# Mutating a minibinder against a cytidine deaminase

The target is cytidine deaminase from Halodesulfurarchaeum formicicum.

Target sequence: MDELLNAAREAVSKAYVPYSEYAVGAAIETAAGGVYTGANLEVSNYSNSLHAEEVALSRALMDGHEEFDRIAVSSEAGDGPTPCGMCRQTLSEFAGPDFEVIADAPDGPETYRLGELLPHAFSGANLGVE

Starting binder: SKEEKLEKDKEKLLALKQLLENAEDEYDYEMGKVFYGIEKKKGKATKEKEEWFESGIKENEERYERSKEVLEKLIKEQEEKIAAQ

Structure prediction before any mutation:
């Protein structure tokens, strides 16, 4: 089993999901080889809730990492989620199309490239900024 | 150049369409999470949790509808800009 996926699976237990009970864990690997985990956080104001991927990415950024190779995502439900469209777009700010996404699917891990999930990422170039 | 400008305009159109697809994926993801919670409670949720489910449905619908309205307008405008070249 991939160690990154195992880290994502372990992170699921750290989720704070008193409302939905849909617990998600994520693990992101930096270009330097470091691993940062995150789990989702639900609060009473629905829209202030955070996704596991955002937490993992934020922790890595706070340690000064700006380049990333892979992310793994796992859910307690076992449904094998990939990052939602918003998280894909956020990840594209810090990773290129070759960035790997590992989904913990029920029939075994499935790997995608970010470019497959987000082939036409919106960027600063589209706004006239590099 | 005129050719470079057209290519950038087409790239922006594709990026706008991707943003709309992302909004649809987010809507589906968040609604799926809410309904997972509803099914998990099997009709026995506390009033606080029921209100959370209801607000989640409403907020997800409103956010998606607002995003769709804006993005479809921008996509149409970009298509017209390209067609005028």
């Amino acid at each position: 089993m991939d160690e990154l996926l195992n880290a994502a699976r372990e992170a699921v237990s750290k989720a704070y999901v008193p409302y939905s009970e849909y617990a998600v864990g994520a693990a992101i690997e930096t270009a330097a080889g470091g691993v940062y985990t995150g789990a989702n956080l639900e609060v009473s104001n629905y829209s202030n809730s955070l996704h596991a991927e955002e937490v993992a990415l934020s922790r890595a950024l706070m340690d000064g990492h700006e380049e990333f190779d892979r992310i793994a995502v796992s859910s307690e439900a076992g449904d094998g989620p990939t990052p939602c469209g918003m998280c894909r777009q956020t990840l594209s700010e810090f990773a290129g199309p070759d960035f790997e996404v590992i989904a913990d699917a029920p029939d075994g891990p499935e790997t995608y490239r970010l470019g497959e999930l987000l082939p036409h990422a919106f960027s600063g170039a589209n706004l006239g900024v590099e | 150049s005129k050719e470079e400008k057209l290519e950038k305009d087409k790239e922006k159109l594709l990026a706008l369409k991707q943003l709309l697809e992302n909004a649809e994926d987010e809507y589906d993801y968040e609604m799926g999470k809410v309904f997972y919670g509803i099914e998990k409670k099997k009709g026995k949720a506390t009033k606080e949790k029921e209100e959370w489910f209801e607000s989640g449905i409403k907020e997800n619908e409103e956010r998606y509808e607002r995003s769709k309205e804006v993005l479809e307008k921008l996509i149409k405008e970009q298509e017209e800009k390209i067609a005028a070249q």

All complexes here were modeled, so the structures and binding outcomes are predictions rather than measurements.

## 1. E30Q+F53Q

The binder's Glu30, in helix 1, hydrogen-bonded to target Tyr46 and His51, while its Phe53, in helix 2, rested against target Tyr19. Think of this pair as a large downgrade to predicted binding. The candidate could not be placed reliably, leaving no contacts to interpret. Losing either the carboxylate or the ring could have been responsible.

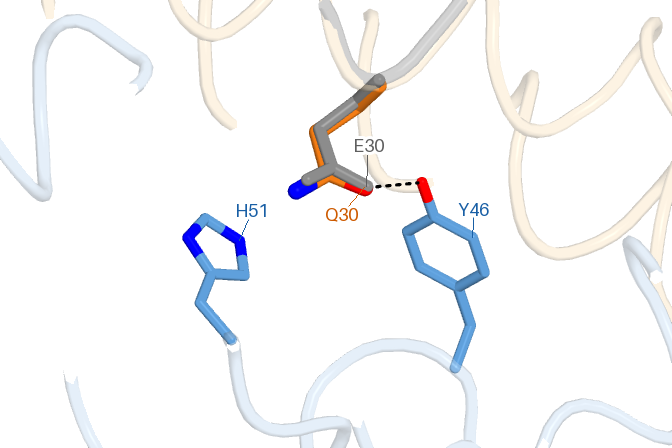
E30Q beside target Tyr46 and His51, with the old side chain gray, the new one orange and target residues blue. The close-ups each come from a single predicted structure, whose polar contacts are dashed; only those that persist from model to model count as bonds in the text.

## 2. E30T+F53K

The same binder residues, facing target Tyr46, His51 and Tyr19, became threonine and lysine. This variant was expected to bind far more weakly than its parent, the starting design. Thr30 still bonded to Tyr46 but no longer to His51, and Lys53 found no lasting partner. Threonine was probably too short to bridge both residues, though the missing ring may also have mattered.

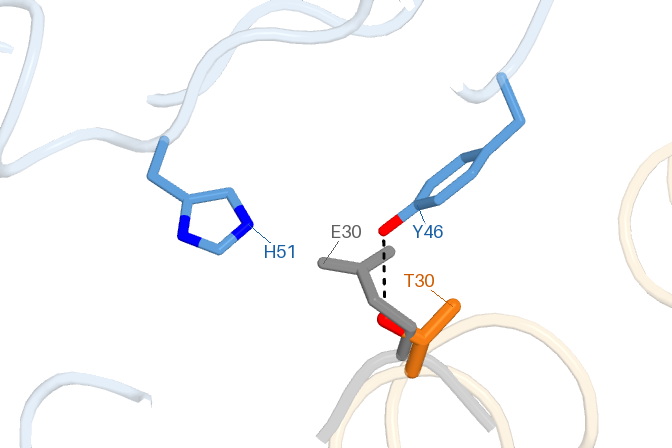
E30T with target Tyr46 and His51.

## 3. E26Y+F53Y

Binder Glu26, in helix 1, lay against target Cys84 and Met86, and Phe53 against target Tyr19. Following these mutations, the binder was predicted to hold the target more tightly, and it became the parent. Tyr26 contacted target His51 and Met86, and Tyr53 hydrogen-bonded to the Tyr19 backbone. A ring plausibly suited the greasy methionine better than a charge did, but either tyrosine could have supplied the gain.

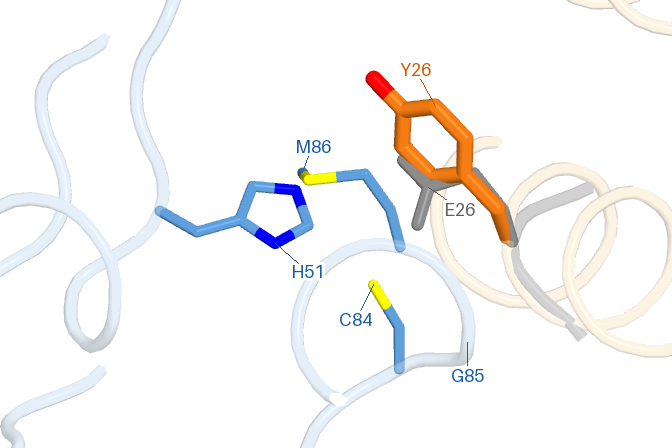
E26Y among target His51, Cys84, Gly85 and Met86.

## 4. L19I+V34Y

In binder helix 1, Leu19 touched target Gln89 and Phe122, and Val34 touched target Tyr46. After these swaps, the computed affinity was much lower. No trustworthy binding arrangement emerged. Tyrosine may have been too bulky beside Tyr46, although isoleucine's different branching was not ruled out.

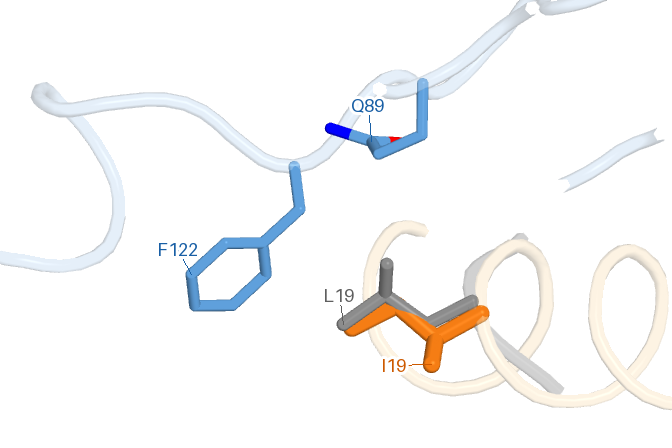
L19I near target Gln89 and Phe122.

## 5. A23E+K33I

Binder Ala23 had no consistent partner, while Lys33, further along helix 1, leaned on target Ser20 and Tyr22. With both replaced, the modeled binder ended up binding about like the parent, which was kept. Glu23 grazed target Met86, and Ile33 retained Tyr22. Lysine's charge thus seemed dispensable when a hydrophobic side chain covered that ring.

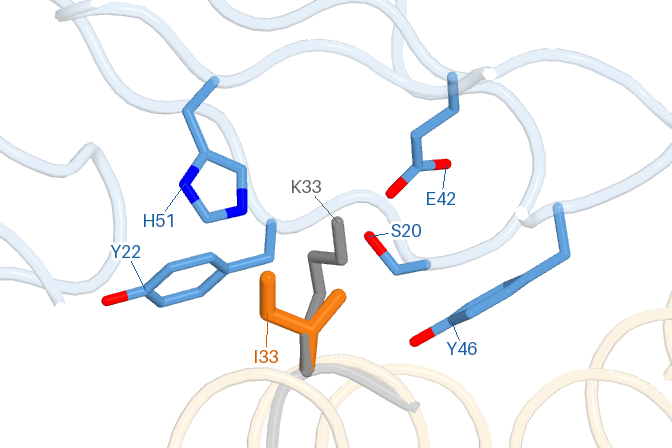
K33I with target Ser20, Tyr22 and their neighbors.

## 6. Y36R+W52F

Binder Tyr36, in helix 1, contacted target Glu21, Tyr22 and Ala77. Binder Trp52, in helix 2, nestled among target Tyr19, Ser20, Glu42, Ser44 and Tyr46 and hydrogen-bonded to the Val43 backbone. The predicted effect on binding was strongly unfavorable. Arg36 kept only Tyr22. Phe52 stayed in place but lost Ser20, Glu42 and the hydrogen bond. Phenylalanine is smaller and lacks the indole NH, a likely cost, though Arg36 may have shared the blame.

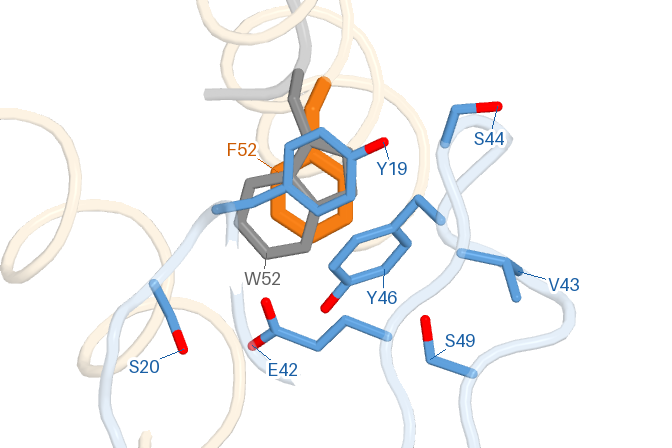
W52F among target Tyr19, Ser20, Glu42, Val43, Ser44 and Tyr46.

## 7. K33R+V34G

Binder Lys33 sat against target Ser20 and Tyr22, and Val34 against target Tyr46. The pair amounted to a major downgrade in modeled binding. Arg33 kept Tyr22 and formed a salt bridge with target Glu42, but Gly34 lost Tyr46. Binder Glu48, Tyr53 and Asn60 also lost hydrogen bonds. Glycine removes a hydrophobic contact and tends to loosen helices, which may have outweighed the new salt bridge.

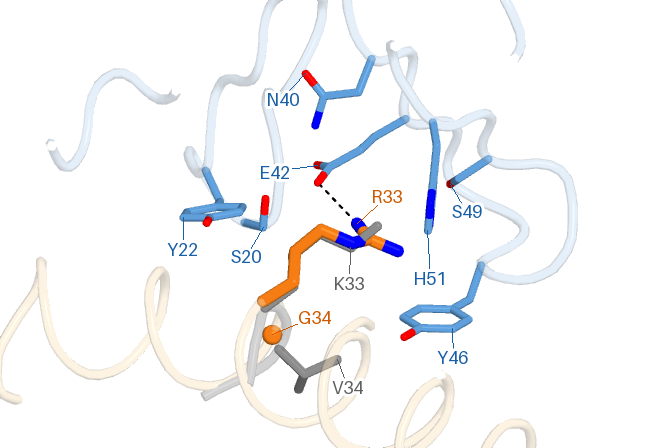
K33R+V34G near target Ser20, Tyr22, Glu42 and Tyr46.

## 8. E48R+K49A

In binder helix 2, Glu48 touched and hydrogen-bonded to target Tyr19, and Lys49 bonded to the backbone of target Pro18. The variant's predicted binding was on par with the parent's, so it was not adopted. Arg48 still lay against Tyr19, and Ala49 just brushed it. Binder Lys41 picked up a bond to the Pro18 backbone, perhaps compensating.

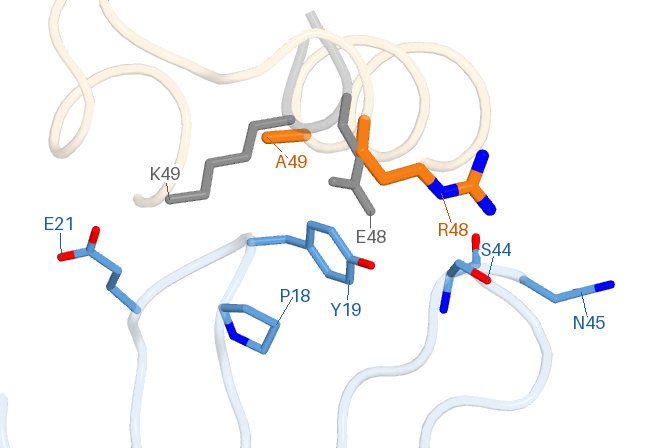
E48R+K49A beside target Pro18, Tyr19 and Glu21.

## 9. L14I+K40E

In helix 1, binder Leu14 contacted target His120, and Lys40 contacted target Glu21. Following these changes, the binder was expected to bind less tightly. Ile14 preserved the His120 contact, whereas Glu40 put a negative charge close to Glu21. Repulsion was the likelier explanation.

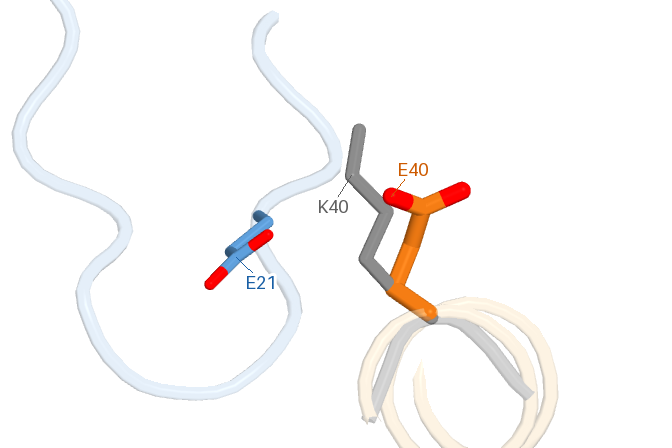
K40E next to target Glu21.

## 10. K33N+N60A

Binder Lys33 touched target Ser20 and Tyr22, while Asn60, in helix 2, lay against target Tyr46 and hydrogen-bonded to it. Predicted affinity was far lower afterward, and the complex was too uncertain to read. Alanine cannot make that side-chain bond, and asparagine offers Tyr22 less hydrophobic surface than lysine or isoleucine, so both may have hurt.

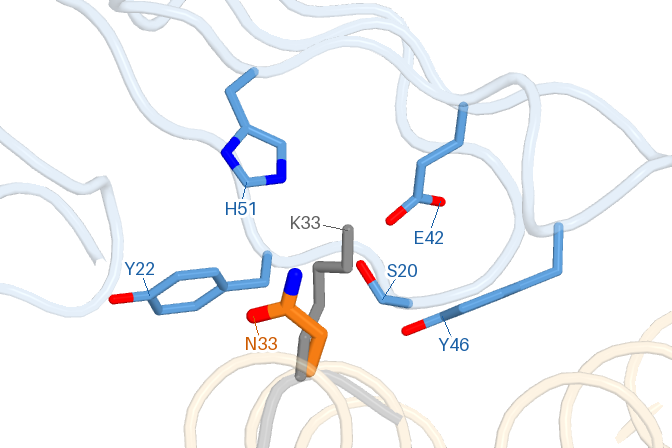
K33N with target Ser20, Tyr22 and nearby residues.

## 11. Y36W+G56D

Binder Tyr36 met target Glu21, Tyr22 and Ala77, and Gly56, in helix 2, only skimmed target Tyr46. With these swapped in, the design ended up a much weaker binder in the prediction, without a dependable placement. Both mutations added bulk, so crowding was plausible, but no contacts were available to confirm it.

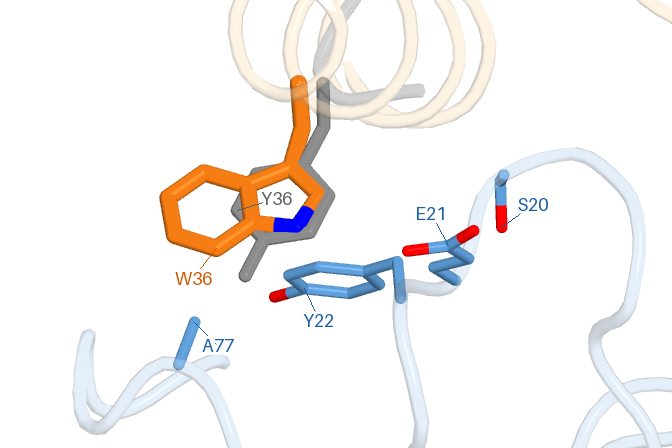
Y36W by target Ser20, Glu21, Tyr22 and Ala77.

## 12. Y36A+K49Y

This candidate replaced binder Tyr36, which touched target Glu21, Tyr22 and Ala77, and Lys49, which bonded to the target's Pro18 backbone. The computed effect on binding was unfavorable. Ala36 made only glancing contact with target Ser20, while Tyr49 settled against target Pro18 and Tyr19. Since Lys49 had been replaced without evident cost in candidate 8, losing the ring at 36 was the stronger suspect.

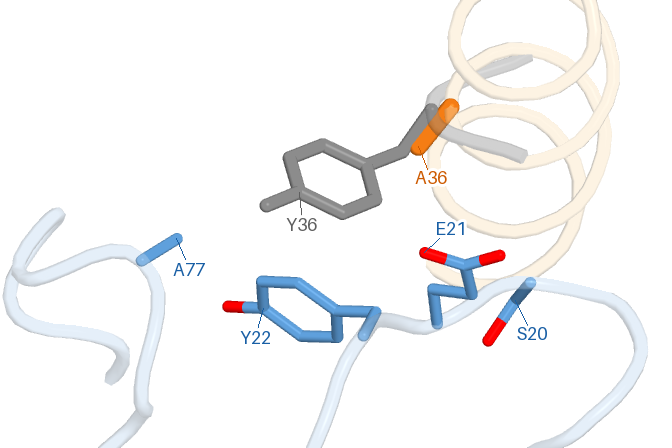
Y36A with target Ser20, Glu21, Tyr22 and Ala77.

## 13. N22L+E59K

Binder Asn22, in helix 1, touched target Gly85 and hydrogen-bonded to target Gln89. Binder Glu59, in helix 2, bonded to the backbone and side chain of target Ser47. Think of these mutations as a predicted downgrade to binding. Leu22 contacted target Gly85, Gln89 and Leu118 without the hydrogen bond, and Lys59 switched to target Asn45. The new contacts apparently did not repay the lost polar ones.

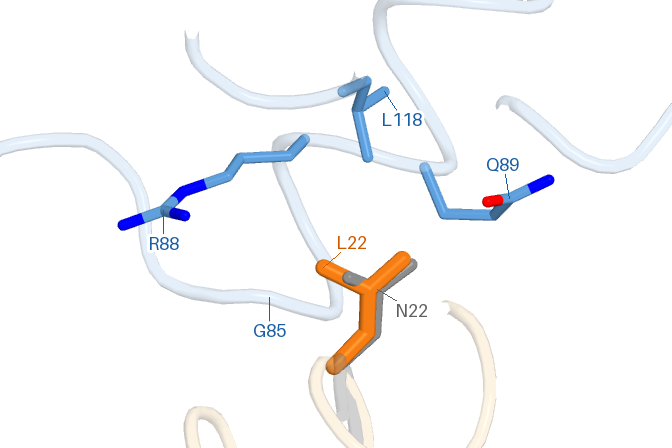
N22L among target Gly85, Arg88, Gln89 and Leu118.

## 14. Y36T+K40M

Binder Tyr36 contacted target Glu21, Tyr22 and Ala77, and Lys40 also reached Glu21. The variant was expected to show much weaker binding than the parent. Thr36 scarcely reached target Ser20 and Tyr22, while Met40 still touched Glu21. Threonine probably could not fill the ring's space, and removing a positive charge beside Glu21 may have added to the loss.

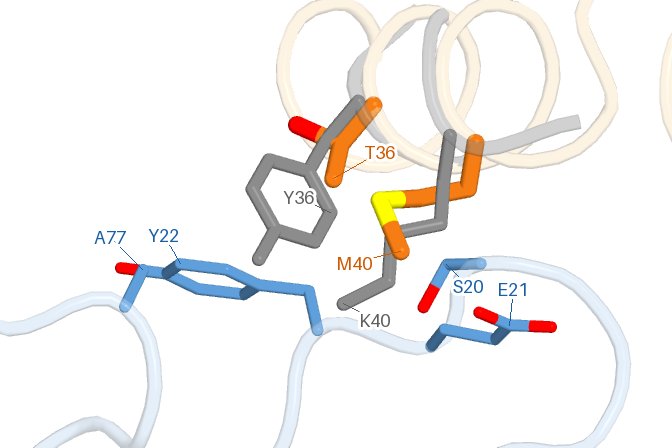
Y36T+K40M near target Ser20, Glu21, Tyr22 and Ala77.

## 15. E48M+N60I

Binder Glu48 and Asn60 hydrogen-bonded to target Tyr19 and Tyr46, respectively. Following their replacement, the modeled binder held the target less tightly. Met48 and Ile60 touched the same rings without those bonds, and binder Tyr53 lost its bond to the Tyr19 backbone. Glu48 had proved replaceable in candidate 8, which pointed tentatively to Asn60.

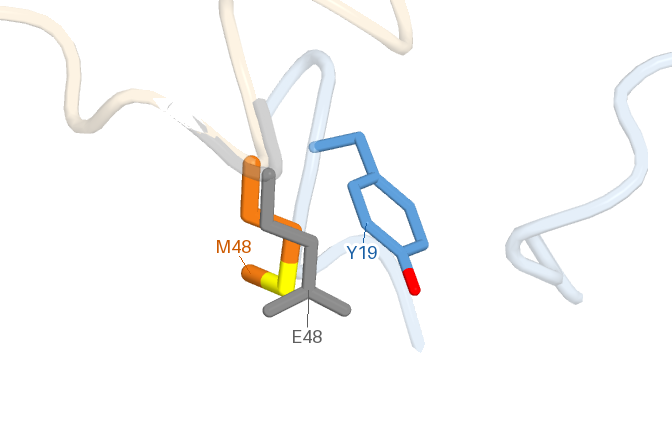
E48M against target Tyr19.

## 16. L16I+L19K

In helix 1, binder Leu16 grazed target Phe122, and Leu19 lay against target Gln89 and Phe122. After these mutations, predicted affinity was higher, and the candidate became the parent. Ile16 had no stable partner, Lys19 only brushed Gln89, and binder Ala15 also lost Phe122. The contacts did not explain the gain, though they suggested that covering Phe122 was unnecessary.

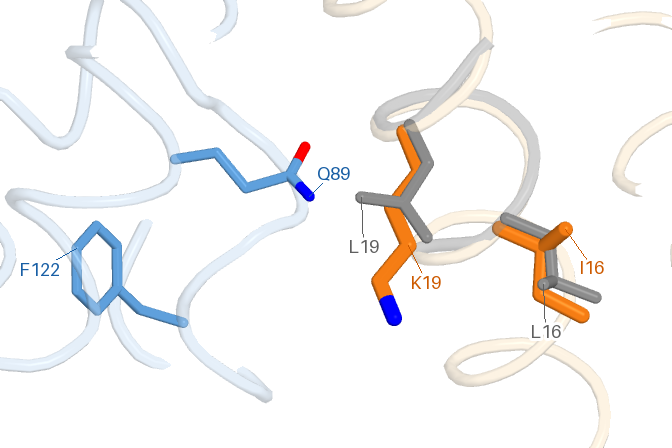
L16I+L19K near target Gln89 and Phe122.

## The resulting design

Candidate 16 was the best overall, carrying L16I+L19K+E26Y+F53Y. Its interface was modeled with confidence, and it was predicted to bind far better than the starting design.

Final binder: SKEEKLEKDKEKLLAIKQKLENAEDYYDYEMGKVFYGIEKKKGKATKEKEEWYESGIKENEERYERSKEVLEKLIKEQEEKIAAQ

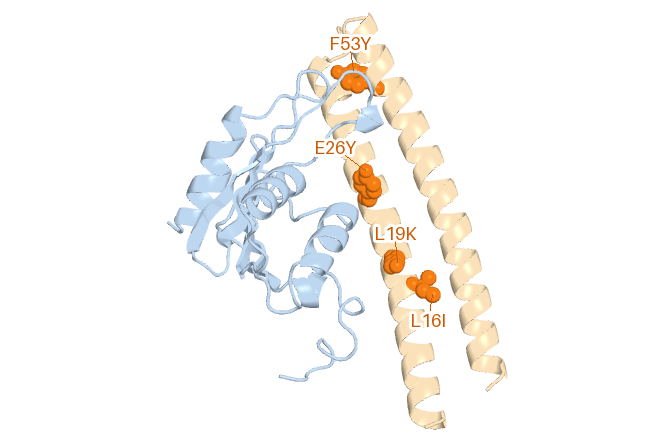
The final complex, with the target pale blue, the binder pale orange and the side chains changed from the start as orange spheres.

## What this target wants

Mutations always came in pairs, so preferences at individual positions are inferences.

The predictions favored aromatic side chains at several binder positions: Trp52 between target Tyr19 and Tyr46, Tyr36 over target Glu21, Tyr22 and Ala77, Tyr26 against target His51 and Met86, and Tyr53 bonding to the target's Tyr19 backbone. Every candidate that replaced Tyr36 fared worse, even with tryptophan.

They also favored keeping polar partners: binder Glu30 for target Tyr46 and His51, Asn60 for Tyr46, Glu59 for Ser47, and Asn22 for Gln89. Beside target Tyr46, the compact binder residues Val34 and Gly56 looked worth preserving, as did binder Lys40 near target Glu21.

There was more freedom at binder positions 48 and 49, and position 33 accepted isoleucine against target Tyr22. The designs predicted to bind best needed no contact with target Phe122. The changes to avoid appeared to be shrinking the aromatic anchors, crowding or uncovering target Tyr46, placing an acid beside target Glu21, and trading the hydrogen bonds at binder positions 22 and 60 for purely hydrophobic contact.